Start with one leucine on a helix of our target, an X8 domain-containing protein from a flowering plant. The starting nanobody meets this leucine with two different loops, and around it lie more hydrophobic side chains, an asparagine and an aspartate. Every structure and effect we will see is computed: a model's judgement of the predicted interface decides each outcome, with no assay behind it.

Here is the target: MANAWICLCFLIFFYISSERNFIKVNAEMKTWCVAKPSSDQATLLDNINYACSHVDCHVLSSGCPCFTPGNLINHASVAMNLYYQANGRNYWNCNFKNSGLIVITNPSYGNCYYAYT

And the starting nanobody: QVQLVESGGGLVQAEGSLRLSCLVSGDIPKANILGWYRQAPGKQREFVARINTFDATEYADSVRGRFTISKDNSKKTLYLQMGSLQPEDTAVYYCRLFVRSSYWGQGTQVTVSS

Predicted complex (target, then binder):
């Protein structure tokens, strides 16, 4: 009876390890959510307020790298991306009333790093 | 309820300076645009200056270099520092909050004498 339990736990351990290795080998394409360049100011403000009501937008606080320079499209893009990343990078979480754009190139610049989670 | 209350208007000599304040009270969205507009007698209300939550500023050409918009988030106050004032700057000055819709103050009179 003790040997059967040890074998079962050992098989479960190898199964768990194999699942972790399999998951590790499954590469995903990195994606980010940004605002479309054509977005108007009202839409960009709405997107910031919506995203930041659901996720922590501390990265946009005064004194943080993404606060300055004051480019509203970039600020909205940072907020929209935080929301997108926090919700599993599903394509519908970047819709933002048709104002979101999924990109495969890292949109970070300067000291403003876009989250990827 | 959002309320905007302007103050600091008055009579000032040409080439003089004046600072307007706008107290913003109520629960407002964190991302917003605050601004100043003015209306002279018989004229349409016109844009003067605006500032967003991220300190990006914009000025009408007629005031660029003479006026400075700023805000103090801890005091919930928007400012307009007006310098090199001219009689053409005489107007009622209004504070504006823009998010999805606009909220306006009641206005403060600025009169510039020659």
């Amino acid at each position: 009876m003790a040997n059967a339990w040890i074998c079962l736990c050992f098989l479960i351990f190898f199964y768990i390890s194999s699942e972790r290795n399999f998951i590790k080998v499954n590469a995903e394409m990195k994606t980010w959510c940004v605002a479309k360049p054509s977005s108007d100011q009202a839409t960009l403000l709405d997107n910031i307020n919506y995203a930041c009501s659901h996720v922590d937008c501390h990265v946009l606080s005064s004194g943080c790298p993404c606060f300055t320079p004051g480019n509203l499209i970039n600020h909205a893009s940072v907020a929209m991306n935080l929301y997108y990343q926090a919700n599993g990078r599903n394509y519908w979480n970047c819709n933002f009333k048709n104002s979101g754009l999924i990109v495969i190139t890292n949109p970070s610049y300067g000291n403003c790093y876009y989250a990827y989670t | 309820q959002v309320q905007l209350v302007e103050s600091g208007g008055g009579l000032v000599q040409a080439e003089g300076s004046l600072r307007l304040s706008c107290l913003v009270s109520g629960d407002i969205p964190k991302a917003n645009i605050l601004g100043w507009y003015r209306q002279a007698p018989g004229k349409q209300r016109e844009f003067v200056a605006r500032i967003n939550t991220f300190d990006a500023t914009e000025y009408a050409d007629s005031v660029r270099g003479r006026f400075t918009i700023s805000k103090d988030n801890s005091k919930k106050t928007l400012y307009l520092q007006m310098g090199s004032l001219q009689p053409e700057d005489t107007a009622v000055y209004y504070c504006r909050l823009f998010v999805r819709s606009s909220y306006w103050g009641q206005g403060t009179q600025v009169t510039v004498s020659s």

Numbering is sequential along each chain. Our leucine is the target's Leu45, contacted by the binder's Ile33 in CDR1 and Phe98 in CDR3. From CDR2, Phe54 lies against the target's Ile48, Leu60, Phe67 and His75. The backbone of binder residues Lys30 and Ala31 hydrogen-bonds to the target's Asn49, and the binder's Arg100 forms a salt bridge with the target's Asp46. We compare each mutant with the best design so far, which we call the parent.

## Mutant 1: positions 31 and 99

We begin with Ala31 to Thr in CDR1 and Val99 to Trp in CDR3. Together they are expected to hurt. In the parent, Ala31 rests against the target's Ile48, while Val99 only grazes its Ala42 and Leu45. The mutant cannot be placed reliably. Both side chains grow, so crowding is plausible, but we cannot say which is responsible. We keep the parent.

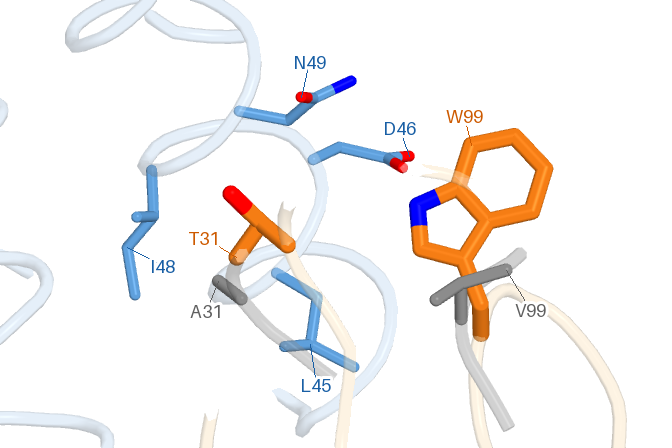
Ala31 to Thr and Val99 to Trp near target Leu45, Asp46, Ile48 and Asn49, with old side chains gray, new ones orange and target residues blue. The close-ups each come from a single predicted structure, whose polar contacts are dashed; the text goes by what most predictions agree on, which may be fewer bonds.

## Mutant 2: position 102

For Ser102 to Asp, in CDR3, the predicted effect is positive. Neither residue holds a consistent contact with the target, although the binder's Ala31 now also leans on the target's Asn49. The added negative charge may influence the loop, but the contacts offer no direct explanation. Asp102 goes forward in the new parent.

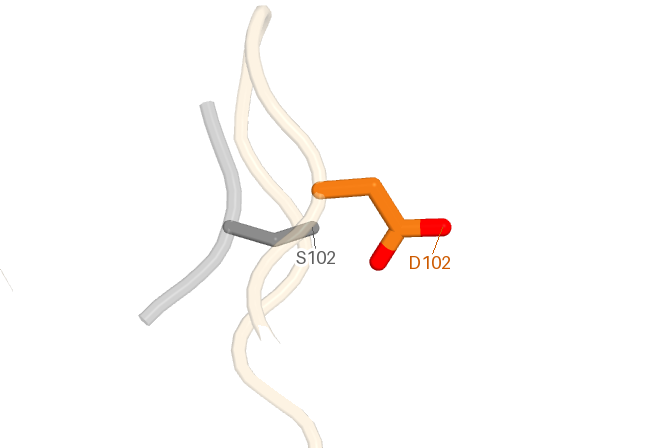
Ser102 to Asp, with no target residue close enough to draw.

## Mutant 3: position 32

Asn32 to Val, in CDR1, is expected to make little difference. Either side chain just brushes the target's Leu45. Elsewhere, contacts are traded: the binder's Ile33 gains the target's Gln41, Phe54 exchanges target Leu60 for Leu72, and Ala31 and Ala56 lose their packing against target Asn49 and Phe67, respectively. The parent stays.

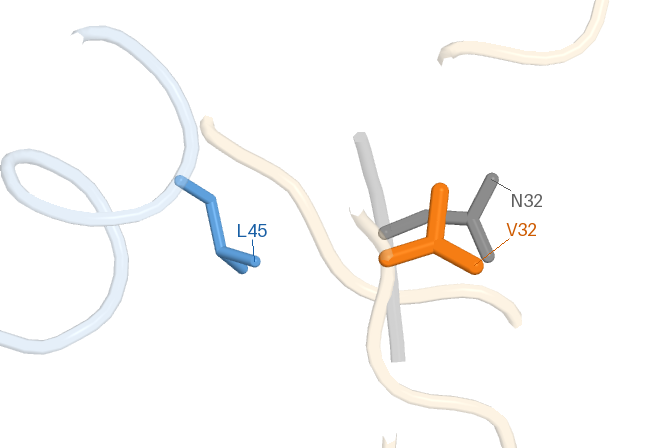
Asn32 to Val beside target Leu45.

## Mutant 4: positions 33 and 54

Next come Ile33 to Tyr and Phe54 to Thr, and the predicted effect is strongly negative. Ile33 sits against the target's Leu45, and Phe54 covers the patch around its Phe67. With both replaced, no dependable binding mode emerges. Tyrosine may be too bulky, or threonine too small and polar to replace a ring; this pair cannot tell us. We drop both.

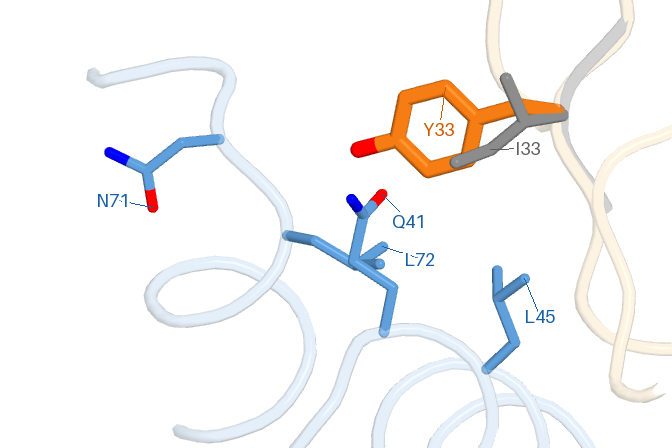
Ile33 to Tyr, laid onto the parent's pose, near target Gln41, Leu45, Asn71 and Leu72.

## Mutant 5: position 33

Ile33 to Thr, alone, is expected to hurt badly. The parent's contact with the target's Leu45 gives way to an uncertain complex. Threonine keeps isoleucine's branching but is shorter and carries a hydroxyl, which suggests that this spot needs enough nonpolar surface to meet the leucine. Isoleucine stays.

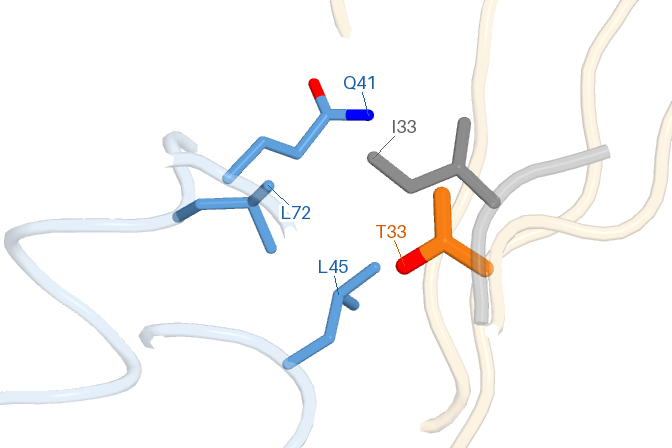
Ile33 to Thr near target Gln41, Leu45 and Leu72.

## Mutant 6: positions 32 and 99

Combine Asn32 to Val with Val99 to Arg, and we see a large negative predicted effect. Both original residues lightly touch the target's Leu45, and the mutant finds no convincing fit. Val32 alone was neutral in this same parent, so suspicion falls on Arg99. A long, charged side chain may be hard to accommodate beside that hydrophobic surface. Neither mutation is kept.

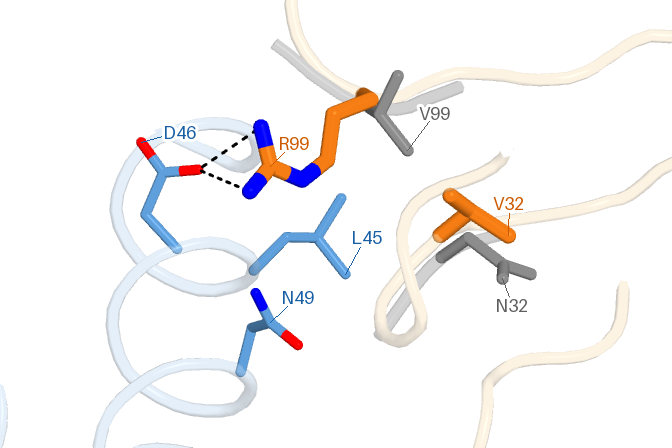
Val99 to Arg and Asn32 to Val near target Leu45, Asp46 and Asn49.

## Mutant 7: position 98

Phe98 to Ser is expected to hurt severely. The phenylalanine ring spreads over the target's Gln41, Ala42 and Leu45, whereas with serine the nanobody's placement becomes unclear. Presumably a small polar group cannot cover that stretch of helix. The parent stands.

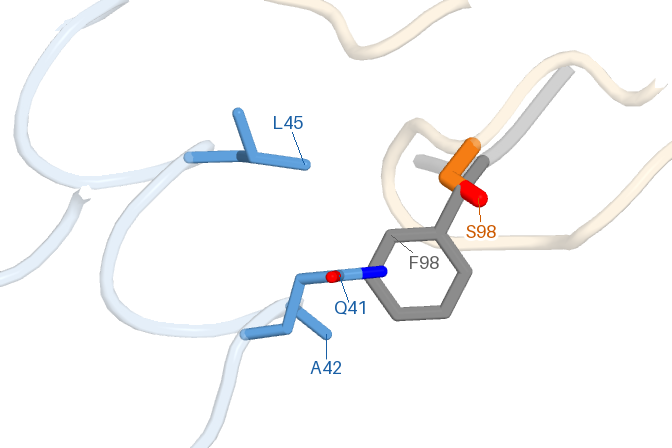
Phe98 to Ser facing target Gln41, Ala42 and Leu45.

## Mutant 8: positions 30 and 100

With Lys30 to Ser and Arg100 to Lys, the predicted effect is sharply negative. In this parent, Lys30 only skims the target's Asn49. Arg100 lies along the target's Ala42, hydrogen-bonds to its Thr43 and pairs with its Asp46. The mutant yields no trustworthy complex. Lysine keeps the charge but lacks arginine's broad hydrogen-bonding head, though the change at position 30 could equally be responsible. We discard both.

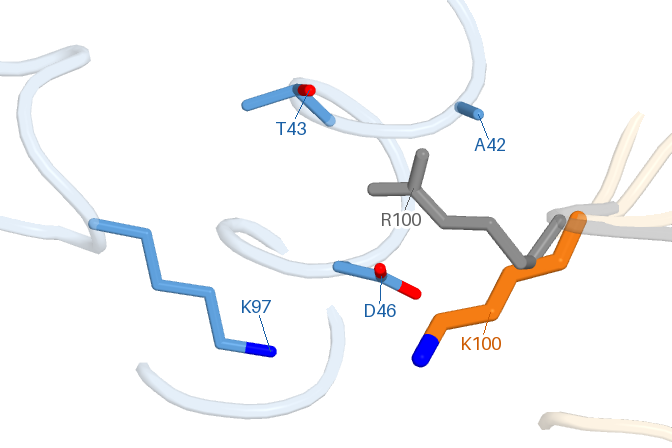
Arg100 to Lys near target Ala42, Thr43, Asp46 and Lys97.

## Mutant 9: position 98

Phe98 to Thr is expected to do substantial harm. The ring that met the target's Gln41, Ala42 and Leu45 is gone, and the model cannot settle on an arrangement. Threonine has one more methyl than serine, apparently far too little to replace a large hydrophobic face. We retain Phe98.

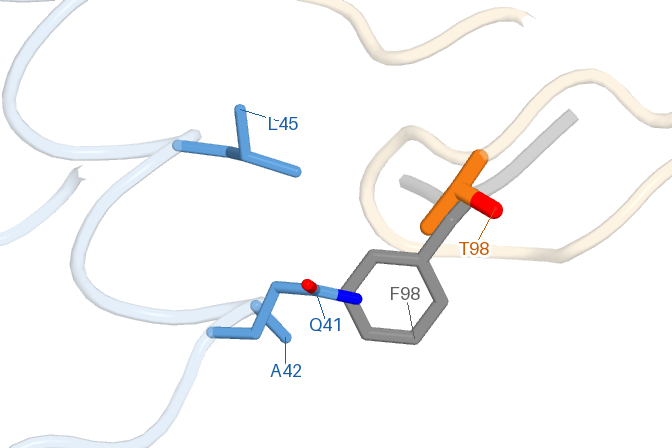
Phe98 to Thr facing target Gln41, Ala42 and Leu45.

## Mutant 10: position 30

The predicted effect of Lys30 to Gly is large and negative. The lysine's faint contact with the target's Asn49 hardly explains why the mutant loses a well-defined position. Glycine makes a backbone more flexible, so perhaps CDR1 no longer holds its shape. Lys30 remains.

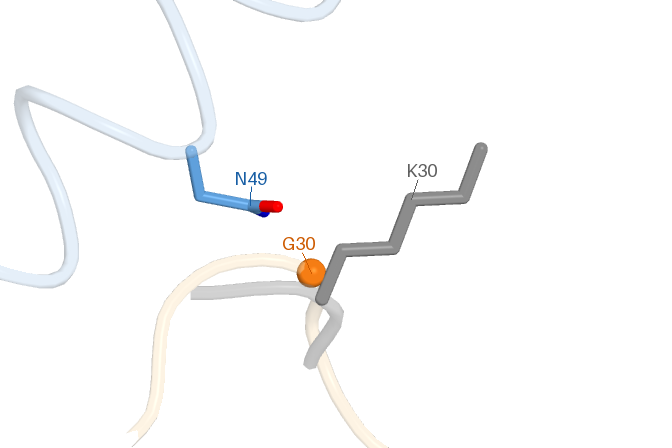
Lys30 to Gly beside target Asn49.

## Mutant 11: position 100

Arg100 to Asn is expected to hurt greatly. Arginine reaches across the target's Ala42 and Thr43 to Asp46; with asparagine, we have no reliable complex to inspect. Being short and neutral, it cannot form the salt bridge, a likely reason for the loss. We stay with the parent.

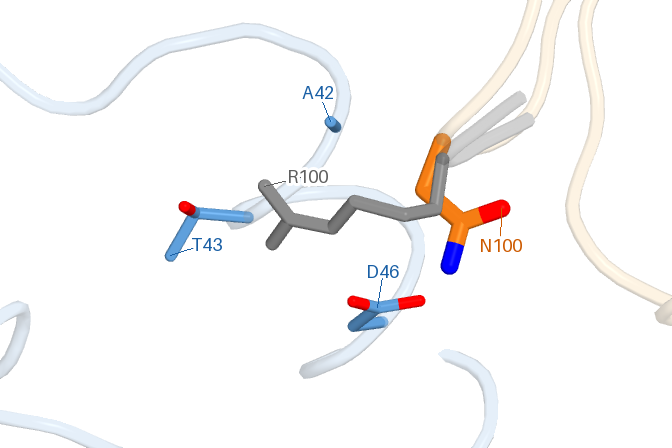
Arg100 to Asn near target Ala42, Thr43 and Asp46.

## Mutant 12: position 32

For Asn32 to Ser, the predicted effect is heavily negative. Asn32 makes only a glancing contact with the target's Leu45, yet the mutant's placement is unresolved. The contacts do not account for this. Since valine was tolerated, the loop may need more bulk than serine supplies. We leave it behind.

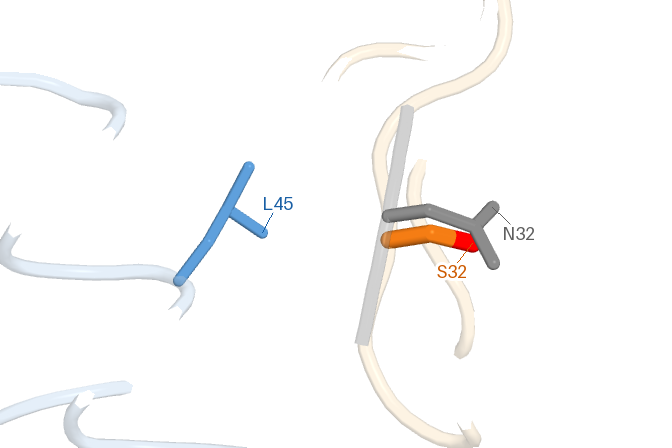
Asn32 to Ser beside target Leu45.

## Mutant 13: position 100

Now Arg100 to Tyr, which is expected to hurt a great deal. Arginine's links to the target's Ala42, Thr43 and Asp46 are replaced by no clear binding mode. Tyrosine is large and can hydrogen-bond, so size alone seems insufficient; arginine's charge and shape probably matter. The parent is unchanged.

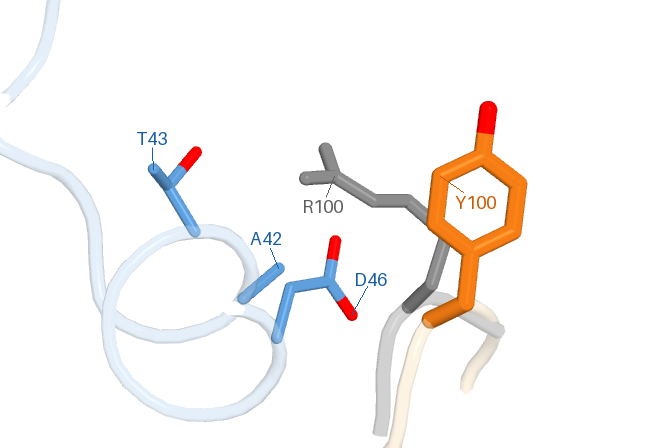
Arg100 to Tyr, laid onto the parent's pose, near target Ala42, Thr43 and Asp46.

## Mutant 14: position 52

Asn52 to Ile, in CDR2, is expected to help. Asparagine scarcely reaches the target's Gly70 and His75, while isoleucine nestles against its Asn71. The neighbouring binder residue, Thr53, gains contacts with the target's Ile48 and Leu72 and a backbone hydrogen bond to His75, although Ala31 gives up its packing against Asn49. The branched, nonpolar side chain may seat CDR2 more snugly. This becomes our parent.

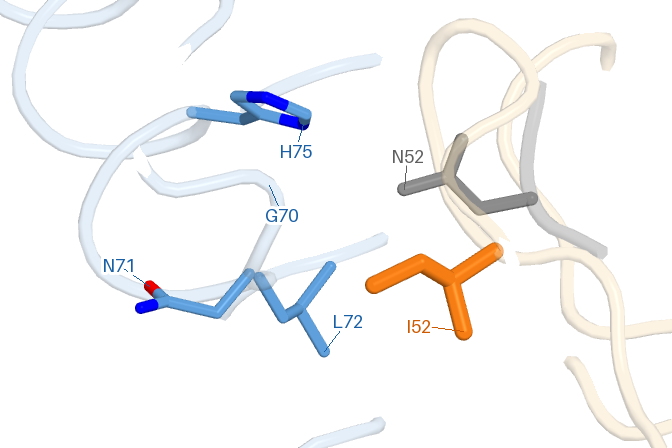
Asn52 to Ile near target Gly70, Asn71, Leu72 and His75.

## Mutant 15: position 31

Ala31 to Ser has a negative predicted effect. Both residues touch the target's Ile48 and make the backbone hydrogen bond to its Asn49, so the contacts do not explain the difference. Possibly a hydroxyl is less welcome than a plain methyl beside isoleucine. We keep alanine.

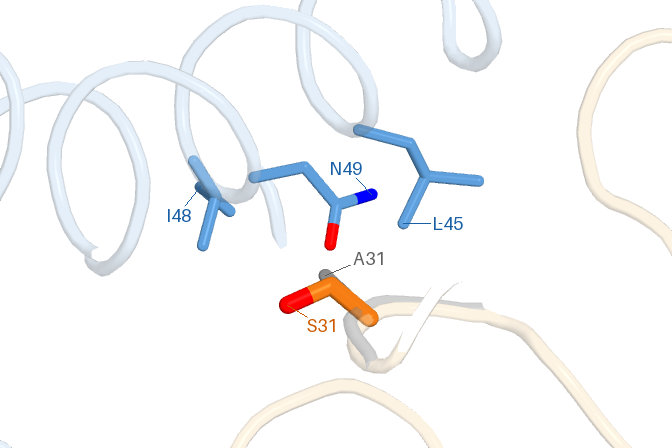
Ala31 to Ser near target Leu45, Ile48 and Asn49.

## Mutant 16: positions 32 and 101

Asn32 to Val, paired with Ser101 to Thr in CDR3, is expected to help. Position 32 still only brushes the target's Leu45, position 101 stays clear of lasting contact, and the binder's Thr53 loses the target's Leu72. None of this explains the gain. Val32 was neutral earlier, but in a different parent, so we cannot credit either mutation alone. Both go forward.

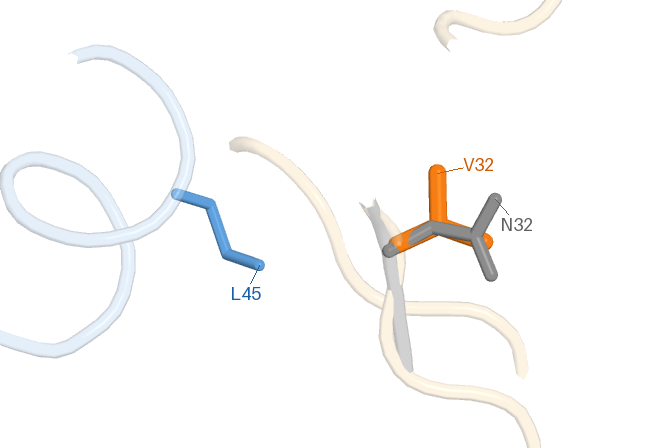
Asn32 to Val beside target Leu45.

## What the target wants

The best design overall carries Val32, Ile52, Thr101 and Asp102. It is predicted to be far better than the start, with moderate confidence in the modelled interface.

Its sequence is: QVQLVESGGGLVQAEGSLRLSCLVSGDIPKAVILGWYRQAPGKQREFVARIITFDATEYADSVRGRFTISKDNSKKTLYLQMGSLQPEDTAVYYCRLFVRTDYWGQGTQVTVSS

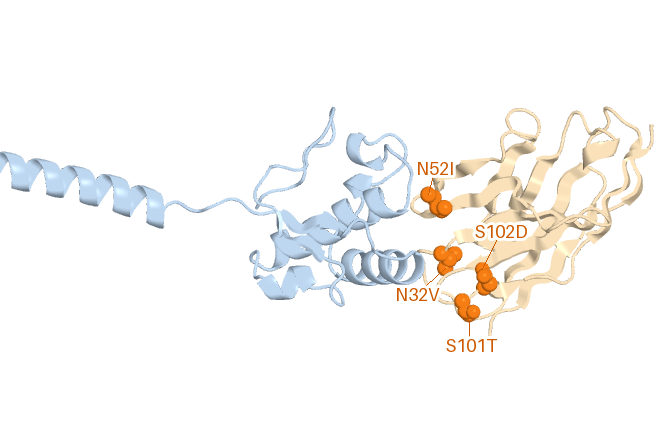
The whole final complex, with the target pale blue, the binder pale orange and side chains that differ from the start as orange spheres.

The predictions favor hydrophobic cover for the target's Leu45, with isoleucine at binder position 33 and phenylalanine at 98, and arginine at 100 to meet the target's Asp46. Small polar residues at 33 or 98 fare poorly, as do neutral replacements at 100.

In CDR2, they favor nonpolar Ile52 against the target's Asn71, with Thr53 hydrogen-bonding to its His75. The binder's Phe54 spans the target's Ile48, Cys57, Leu60, Phe67 and His75, which suggests keeping an aromatic ring, although it was never changed alone.

In CDR1, they favor Lys30 and a small, nonpolar Ala31, whose backbone meets the target's Asn49. Avoid glycine at 30 and serine at 31 or 32, and be wary of bulky residues at 99, which were tried only in pairs. The predictions also favor Asp102, and Val32 together with Thr101, so residues with little or no target contact deserve attention too.